Mutating a nanobody against a HigB toxin

The target was a type II toxin-antitoxin system HigB family toxin from Deinococcus.

Target sequence: MGMNVISKRPLQAFWEKHADAREPLEAWYKTIRSRDLVSFEDLRTTFPYVDHVGPDYLIFNIKGNRYRLITRVKYVAKTLWIKDVLTHDEYSAWTPGD

Starting nanobody, numbered sequentially along the chain: QVQLQESGGGLVQPGGSLRLSCSASGSSIEIYSAGWYRQALGKQRELVANIASQGNTYYIDSVKGRFTISRDNAKNMVYLQMNSLKPEDTAVYFCNANIVDPGQPGRSRIYWGQGTQVTVSS

Predicted starting complex, target first:
Amino acid sequence: MGMNVISKRPLQAFWEKHADAREPLEAWYKTIRSRDLVSFEDLRTTFPYVDHVGPDYLIFNIKGNRYRLITRVKYVAKTLWIKDVLTHDEYSAWTPGD
Amino acid sequence: QVQLQESGGGLVQPGGSLRLSCSASGSSIEIYSAGWYRQALGKQRELVANIASQGNTYYIDSVKGRFTISRDNAKNMVYLQMNSLKPEDTAVYFCNANIVDPGQPGRSRIYWGQGTQVTVSS
Repeated sequence: MGMNVISKRPLQAFWEKHADAREPLEAWYKTIRSRDLVSFEDLRTTFPYVDHVGPDYLIFNIKGNRYRLITRVKYVAKTLWIKDVLTHDEYSAWTPGD
Repeated sequence: QVQLQESGGGLVQPGGSLRLSCSASGSSIEIYSAGWYRQALGKQRELVANIASQGNTYYIDSVKGRFTISRDNAKNMVYLQMNSLKPEDTAVYFCNANIVDPGQPGRSRIYWGQGTQVTVSS
């Protein structure tokens, strides 16, 4: 039950540089793993401000607008891959596949 | 009872342009995100472009640099500007949108339009 999240390492690397991200990222990690998500609309019931870019990127707000967690999802495999954690300024220049 | 309706399709010569519009009608419309899809004869529907709630856009490689997705939240409109059209762009184009349930900001539903035909032929 719940999403398979691959992996926690990028979160840890990020909060070593941004200590105030640790608690919100750990809370996100616990929450996402506790739910069996089937669609973007279903995901929004838990994360109302999550965004969807292109075919499979999901972008989560972490610590309000300060950080963005970039992931890719495959709902049928119940799997979410963590791609990066960015500051607000870094995300403004981010595009899929870069 | 939300309805999406596409307009702006038609017949155009190669190298031409069309602007597709998608109108969301109903009471209390709030578009969270939207996209344009197309389905050519005998093929599966494919994503062409989407615009996320924060304004980020995505385009498939075959249309990048030629097509531009945009929206006007005040008018509940989503647009696809299609330039430098090619015969391989011929398809029925559908819009979709995630529209927020009134009073429930974390709940939204996806709606689809009926489609508009785009034909690029000399």

All structures and changes in binding were predicted by computer, not measured in the lab.

1. The first candidate, with binder mutations A52→S and Y58→W in CDR2, was predicted to outperform the starting design and became the reference. A52 had only grazed the target strand D51–V53, whereas serine hydrogen-bonded to D51 and rested against V53. Tryptophan covered target G54, P55 and P96, as tyrosine had, although binder L47 lost contact with the first two. Either the new hydroxyl or a broader ring against the prolines could have supplied the gain.

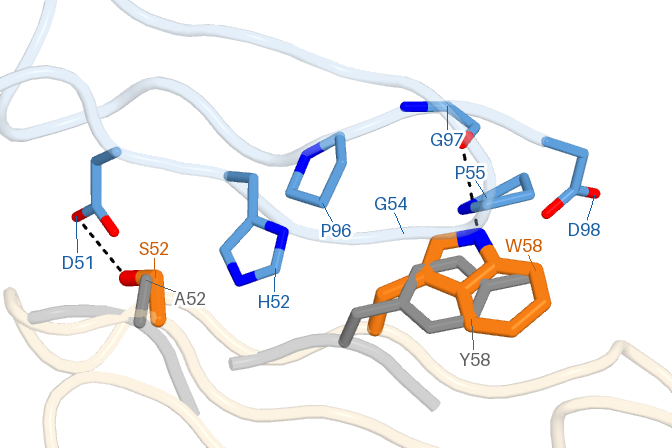
Y58→W and A52→S near target D51, G54, P55 and P96, with old side chains gray, new ones orange and target residues blue. Only one of the repeated predictions is pictured each time, with dashes for its possible hydrogen bonds; the text goes by what most predictions agree on, which may be fewer bonds.

2. S33→H in CDR1 with I110→D in CDR3 was predicted to benefit binding, and both entered the reference. Serine had hydrogen-bonded to target H52; histidine instead lay against both H52 and F40 of the target. Binder Y32 also gained a hydrogen bond to target R44. Aspartate replaced isoleucine's contact with target E41 by a nearby like charge, normally unfavorable, so the aromatic packing seemed the likelier benefit, though neither mutation was tested alone.

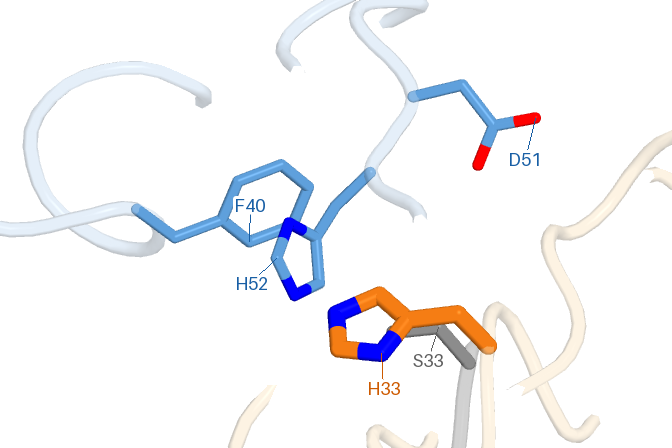
S33→H beside target F40, D51 and H52.

3. With W58→F in CDR2 and S108→D in CDR3, the modelled binder appeared to bind far less tightly than the reference. Phenylalanine still met target G54, P55 and P96, and aspartate turned serine's hydrogen bond with target R44 into a salt bridge. These contacts did not explain the drop. A smaller ring or the cost of stripping water from a carboxylate may have mattered.

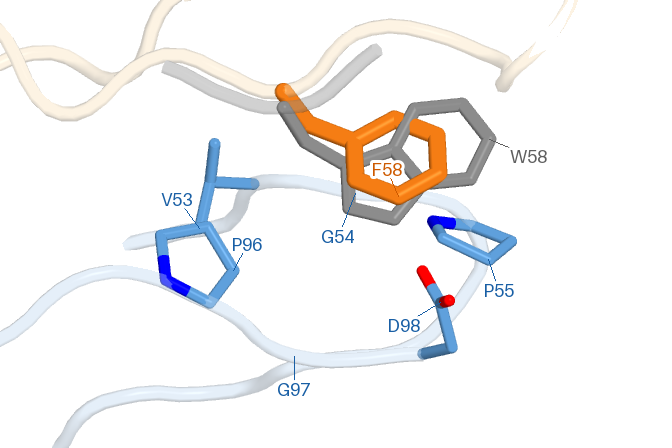
W58→F near target G54, P55 and P96.

4. For N56→Y in CDR2 with S108→R, predicted affinity declined from the reference. Tyrosine kept asparagine's contacts with target V53 and W94, reached I59 and hydrogen-bonded to the backbone of Y91. Arginine, however, replaced a hydrogen bond to target R44 with a positive charge pressed against it, and binder Y32 lost its hold on target F40 and R44. Repulsion and crowding there plausibly outweighed any added packing.

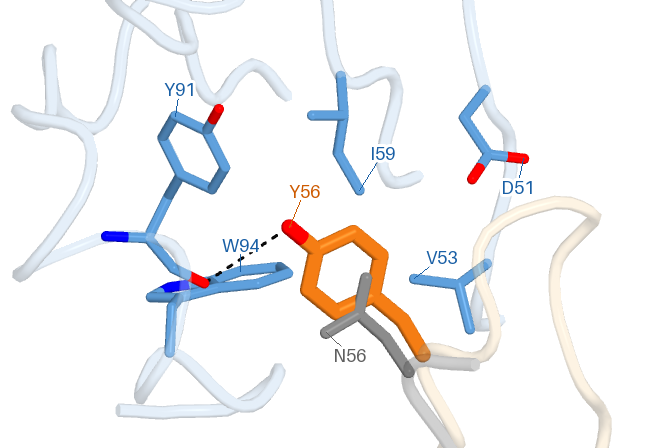
N56→Y among target V53, I59, Y91 and W94.

5. With G106→A and D110→G, both in CDR3, the binder was expected to bind much less tightly than the reference. G106 had brushed target R44 and P48, and D110 had sat near target E41; neither replacement held a lasting contact. The binder shifted, and its S52 and Q54 lost hydrogen bonds to target D51. Glycine permits unusual backbone angles, so removing one and adding another may have reshaped the loop.

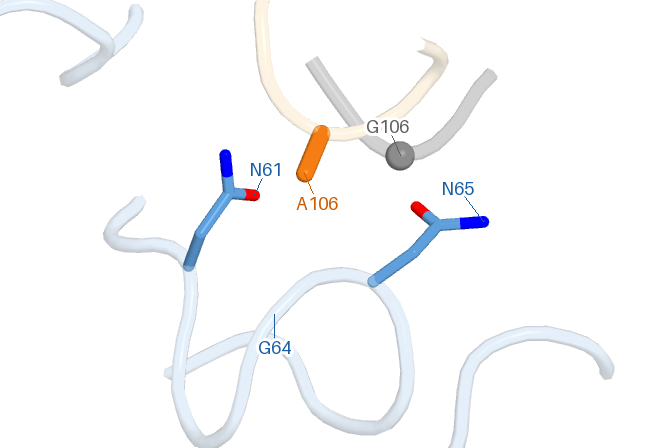
G106→A near target N61, G64 and N65, with the old binder laid onto the new pose.

6. In predicted binding, the CDR3 pair N98→D and R109→K was a large step backward from the reference. N98 had hydrogen-bonded to target E41. Aspartate touched target F40 but faced E41 with a like charge, while lysine lost arginine's faint contact with E41. Binder Y32 also lost its hydrogen bond to target R44. Turning a donor amide into a repelling acid offered a plausible explanation, though the pair was not separated.

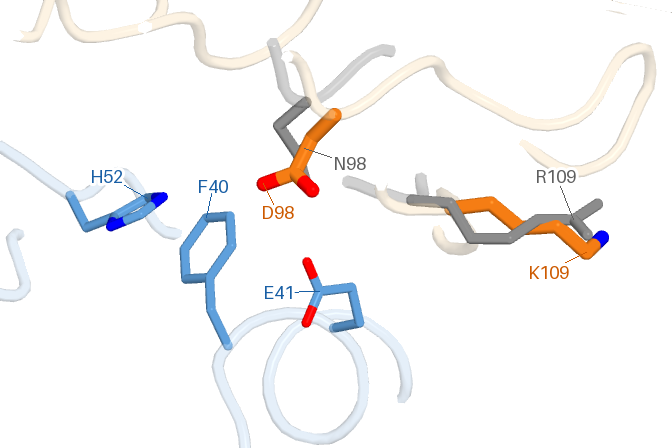
N98→D and R109→K near target F40, E41 and H52.

7. N50→I, alone in CDR2, was predicted to underperform the reference by a wide margin. Asparagine had fitted against target V53 and G54 and hydrogen-bonded to the G54 backbone. The mutant could not be placed reliably on the target, leaving no new contacts to interpret. Isoleucine's branched, nonpolar side chain cannot make that bond and probably fitted poorly against the target backbone.

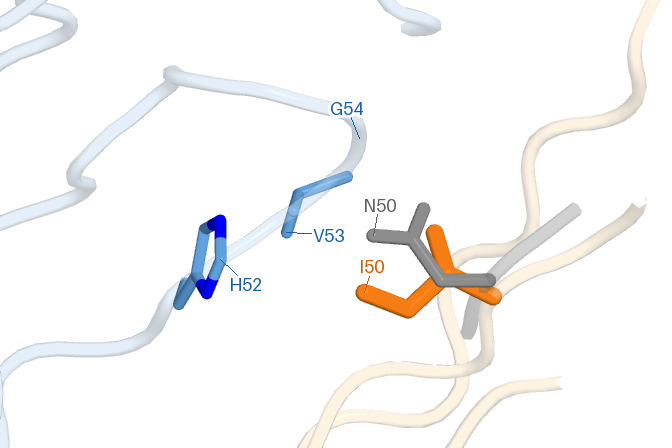
N50→I beside target H52, V53 and G54.

8. N50→S with P105→L in CDR3 was computed to be strongly detrimental relative to the reference. Serine kept the hydrogen bond to the target G54 backbone but no longer packed against V53 and G54. Leucine lost proline's light touch on target R44. The shorter side chain may have left a gap, or CDR3 may have needed proline's stiffness; keeping the hydrogen bond was not enough for this pair.

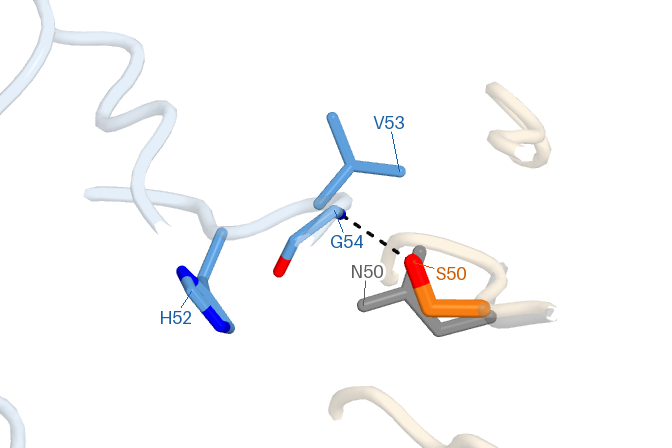
N50→S beside target H52, V53 and G54.

9. With R107→T in CDR3, the modelled binder appeared to bind about as tightly as the reference, which stayed unchanged. Arginine and threonine both merely skimmed target R44. Since a long, charged side chain could be exchanged for a short, neutral one with little effect, this position probably contributed little to the interface.

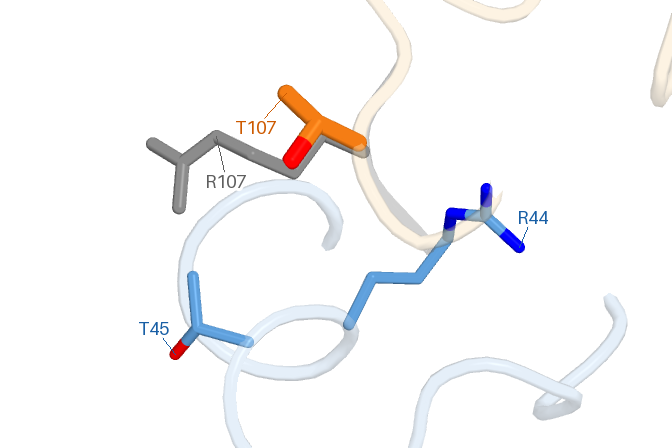
R107→T near target R44 and T45.

10. For S52→N with D110→R, predicted affinity fell steeply from the reference. The binder adopted a different pose. Its residue 52 left target D51 and V53 for A93, W94 and T95, and R110 formed a salt bridge with target D51, not with E41, the neighbor of the old aspartate. The charge reversal thus gave no local repair, and the new bonds apparently did not compensate for the lost arrangement.

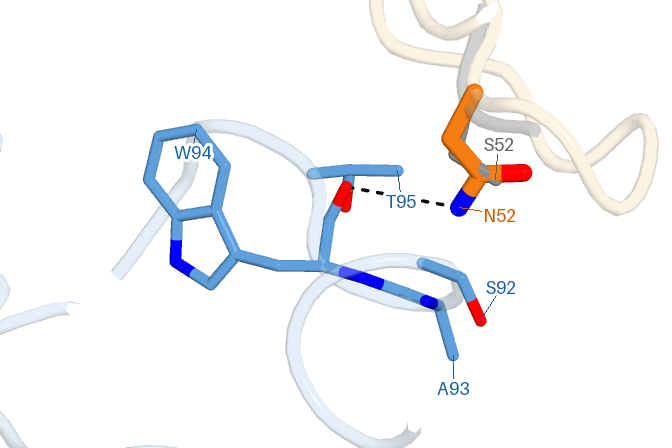
S52→N near target A93, W94 and T95, with the old binder laid onto the new pose.

11. With N50→P and S108→D, the binder was expected to bind far less tightly than the reference. The original residues had hydrogen-bonded to target G54 and R44, respectively, and no trustworthy pose emerged after their replacement. Proline lacks asparagine's amide and can distort a strand, but S108→D had also appeared in an earlier losing candidate, so either could have contributed.

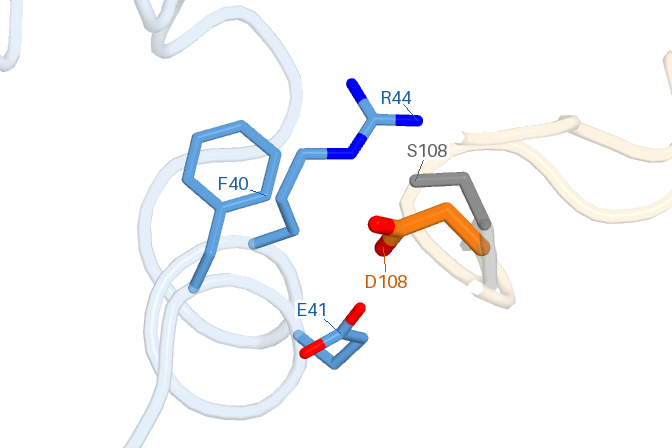
S108→D near target F40, E41 and R44, with the variant laid onto the earlier design's pose.

12. In predicted binding, N56→S with G106→T was neither a clear gain nor a clear loss, and the reference stood. Serine retained the contact with target V53 and the hydrogen bond to Y91 but no longer reached W94. Threonine settled against target P48, which glycine had scarcely met. Both mutations may have been harmless, or small opposing effects may have cancelled.

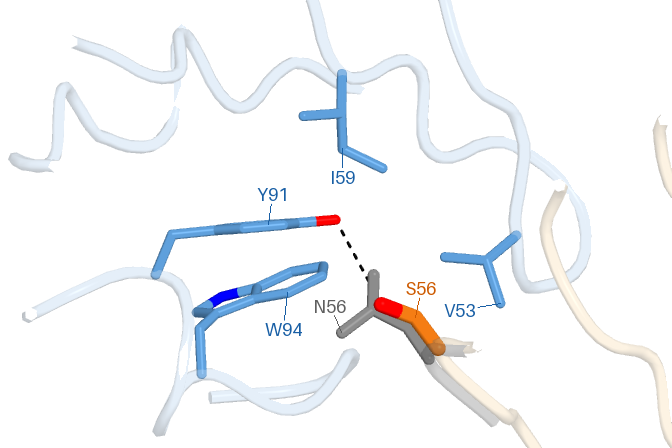
N56→S among target V53, I59, Y91 and W94.

13. Y32→E in CDR1 with S52→G was predicted to underperform the reference severely. Tyrosine had lain against target F40, R44 and V50 while hydrogen-bonding to R44 and the backbone of Y49 and V50. Glutamate engaged only R44, with a salt bridge. Glycine gave up serine's hydrogen bond to target D51, and binder Q54 lost its backbone bond to the same residue. One charge pair seemed a poor exchange for this network.

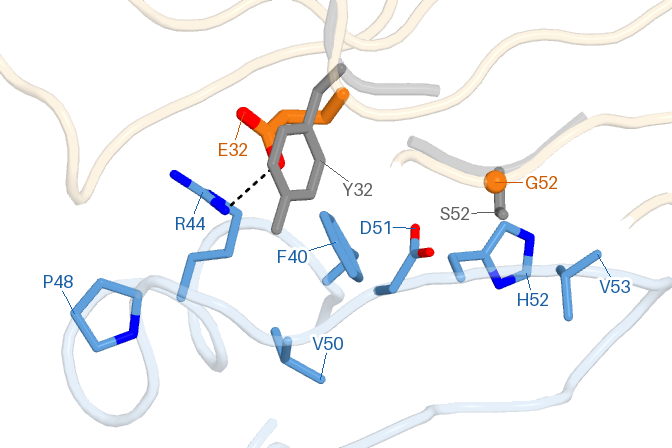
Y32→E and S52→G near target F40, R44, V50 and D51.

14. Y32→K with S52→N was computed to be highly detrimental compared with the reference. Of tyrosine's partners, lysine kept only target R44, whose positive charge it shared. Asparagine touched target D51 and V53 without reproducing serine's hydrogen bond, and binder Q54 again lost its backbone bond to D51. Both the missing ring and the poorer polar fit along the target strand probably mattered.

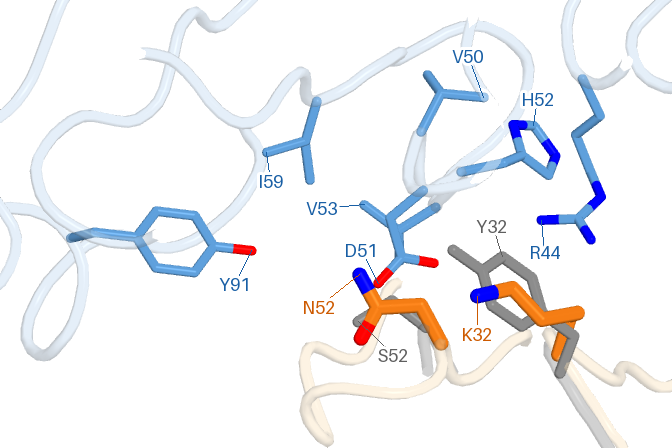
Y32→K and S52→N near target R44, V50, D51 and V53.

15. With N50→D and D110→E, the modelled binder appeared to bind much less tightly than the reference. Residue 50 lost target V53 and G54, residue 110 left target E41, and neither found a stable partner. The pose shifted, taking binder Y32 and H33 off target F40. Aspartate resembles asparagine in shape, so its charge and lack of a side-chain donor were possible causes, although the longer acid at 110 could not be excluded.

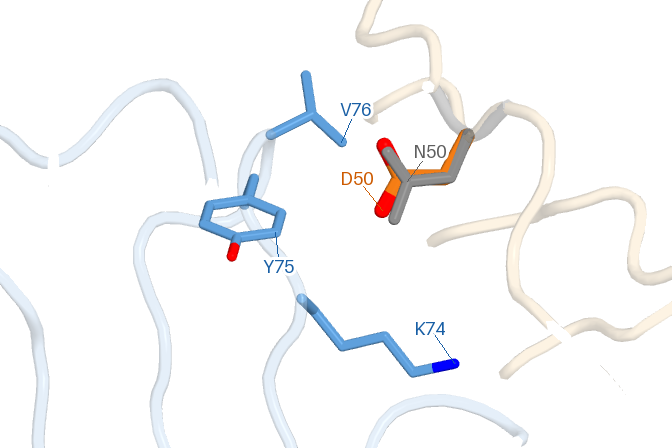
N50→D near target K74, Y75 and V76, with the old binder laid onto the new pose.

16. In predicted binding, Y32→M with N98→R was a long step backward from the reference. Methionine preserved packing against target F40 and R44 but lost V50 and all of tyrosine's hydrogen bonds. Arginine touched target F40 and replaced the hydrogen bond to E41 with a salt bridge, while binder S52 lost its bond to target D51. Hydrophobic bulk may have been an incomplete substitute for tyrosine, or arginine may have been too large.

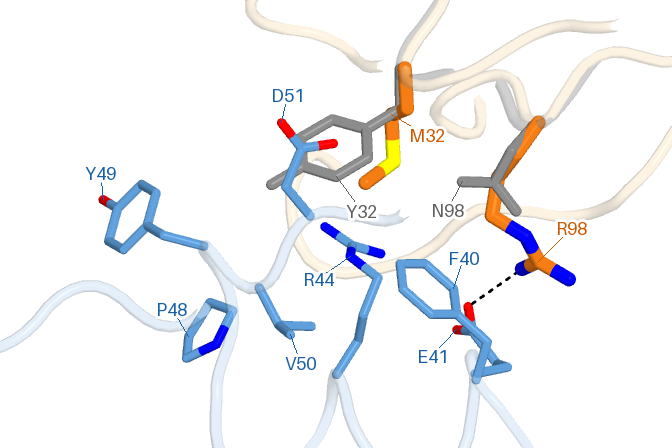
Y32→M and N98→R near target F40, E41, R44 and V50.

17. N56→K was predicted to outperform the reference and replaced it. Asparagine had contacted target V53 and W94 and hydrogen-bonded to Y91. Lysine lay along all three and hydrogen-bonded to the backbone of target Y91, S92 and W94, while binder W58 gained a bond to the target G97 backbone. Here a single mutation earned the credit. Its flexible chain probably delivered a positive charge to carbonyl oxygens exposed at the end of the target helix.

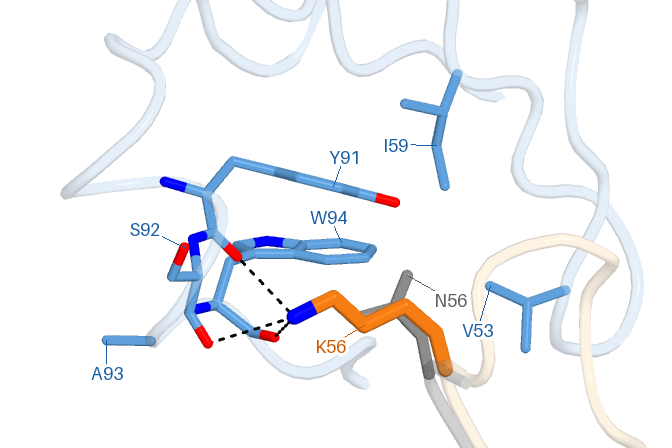
N56→K among target V53, Y91, S92 and W94.

18. S52→L with T57→V, both in CDR2, was predicted to be very detrimental relative to the new reference. Serine had hydrogen-bonded to target D51 and touched V53, whereas threonine had only grazed target V53 and P96. The candidate had no reliable pose, so contacts could not explain the result. Leucine may have been too bulky and nonpolar beside D51, though valine's share remained unknown.

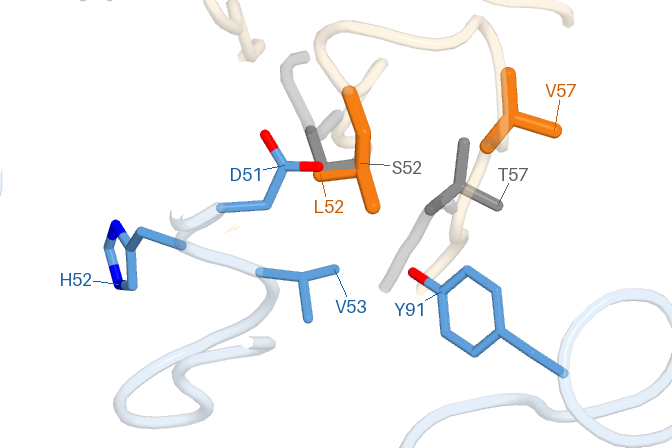
S52→L and T57→V near target D51, H52, V53 and Y91.

The best design overall was candidate 17, which carried S33→H, A52→S, N56→K, Y58→W and D110 from I110→D. Its interface was modelled with confidence, and it was predicted to bind far better than the starting nanobody.

Final sequence: QVQLQESGGGLVQPGGSLRLSCSASGSSIEIYHAGWYRQALGKQRELVANISSQGKTWYIDSVKGRFTISRDNAKNMVYLQMNSLKPEDTAVYFCNANIVDPGQPGRSRDYWGQGTQVTVSS

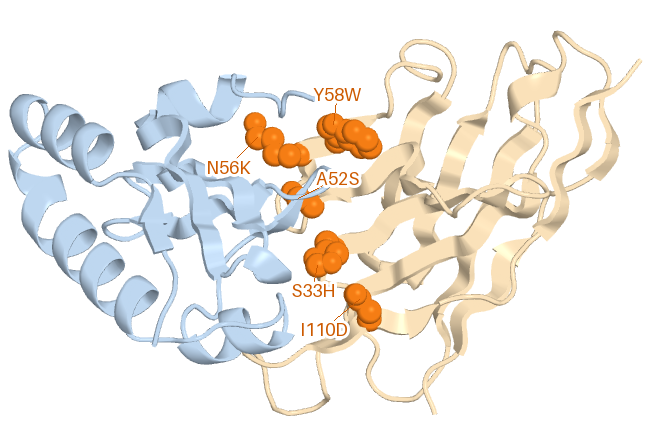
The whole final complex, with the target pale blue, the binder pale orange and side chains that differ from the start as orange spheres.

The predictions favored a binder whose CDR2 met target D51–G54 with compact polar residues: N50 against the G54 backbone, and S52, S53 and the backbone of Q54 bonding to D51. Nearby, they favored lysine at binder position 56 to reach the target backbone around Y91–W94. Aromatic residues carried much of the rest, with binder W58 over target P55 and P96, H33 against target F40 and H52, and Y32 joining packing on target F40 and R44 to backbone hydrogen bonds, although none of these three positions was mutated alone. In CDR3, the favored designs kept neutral N98 and S108 facing target E41 and R44, while position 107 tolerated threonine.

The predictions disfavored candidates that replaced binder Y32, N50 or S52, or that brought a like charge to position 98 or 108, though most of that evidence came from paired mutations. Charge alone was a poor guide: binder D110 remained beside target E41 in the best design, and salt bridges made by mutated residues never rescued a candidate that had lost close packing or hydrogen bonds.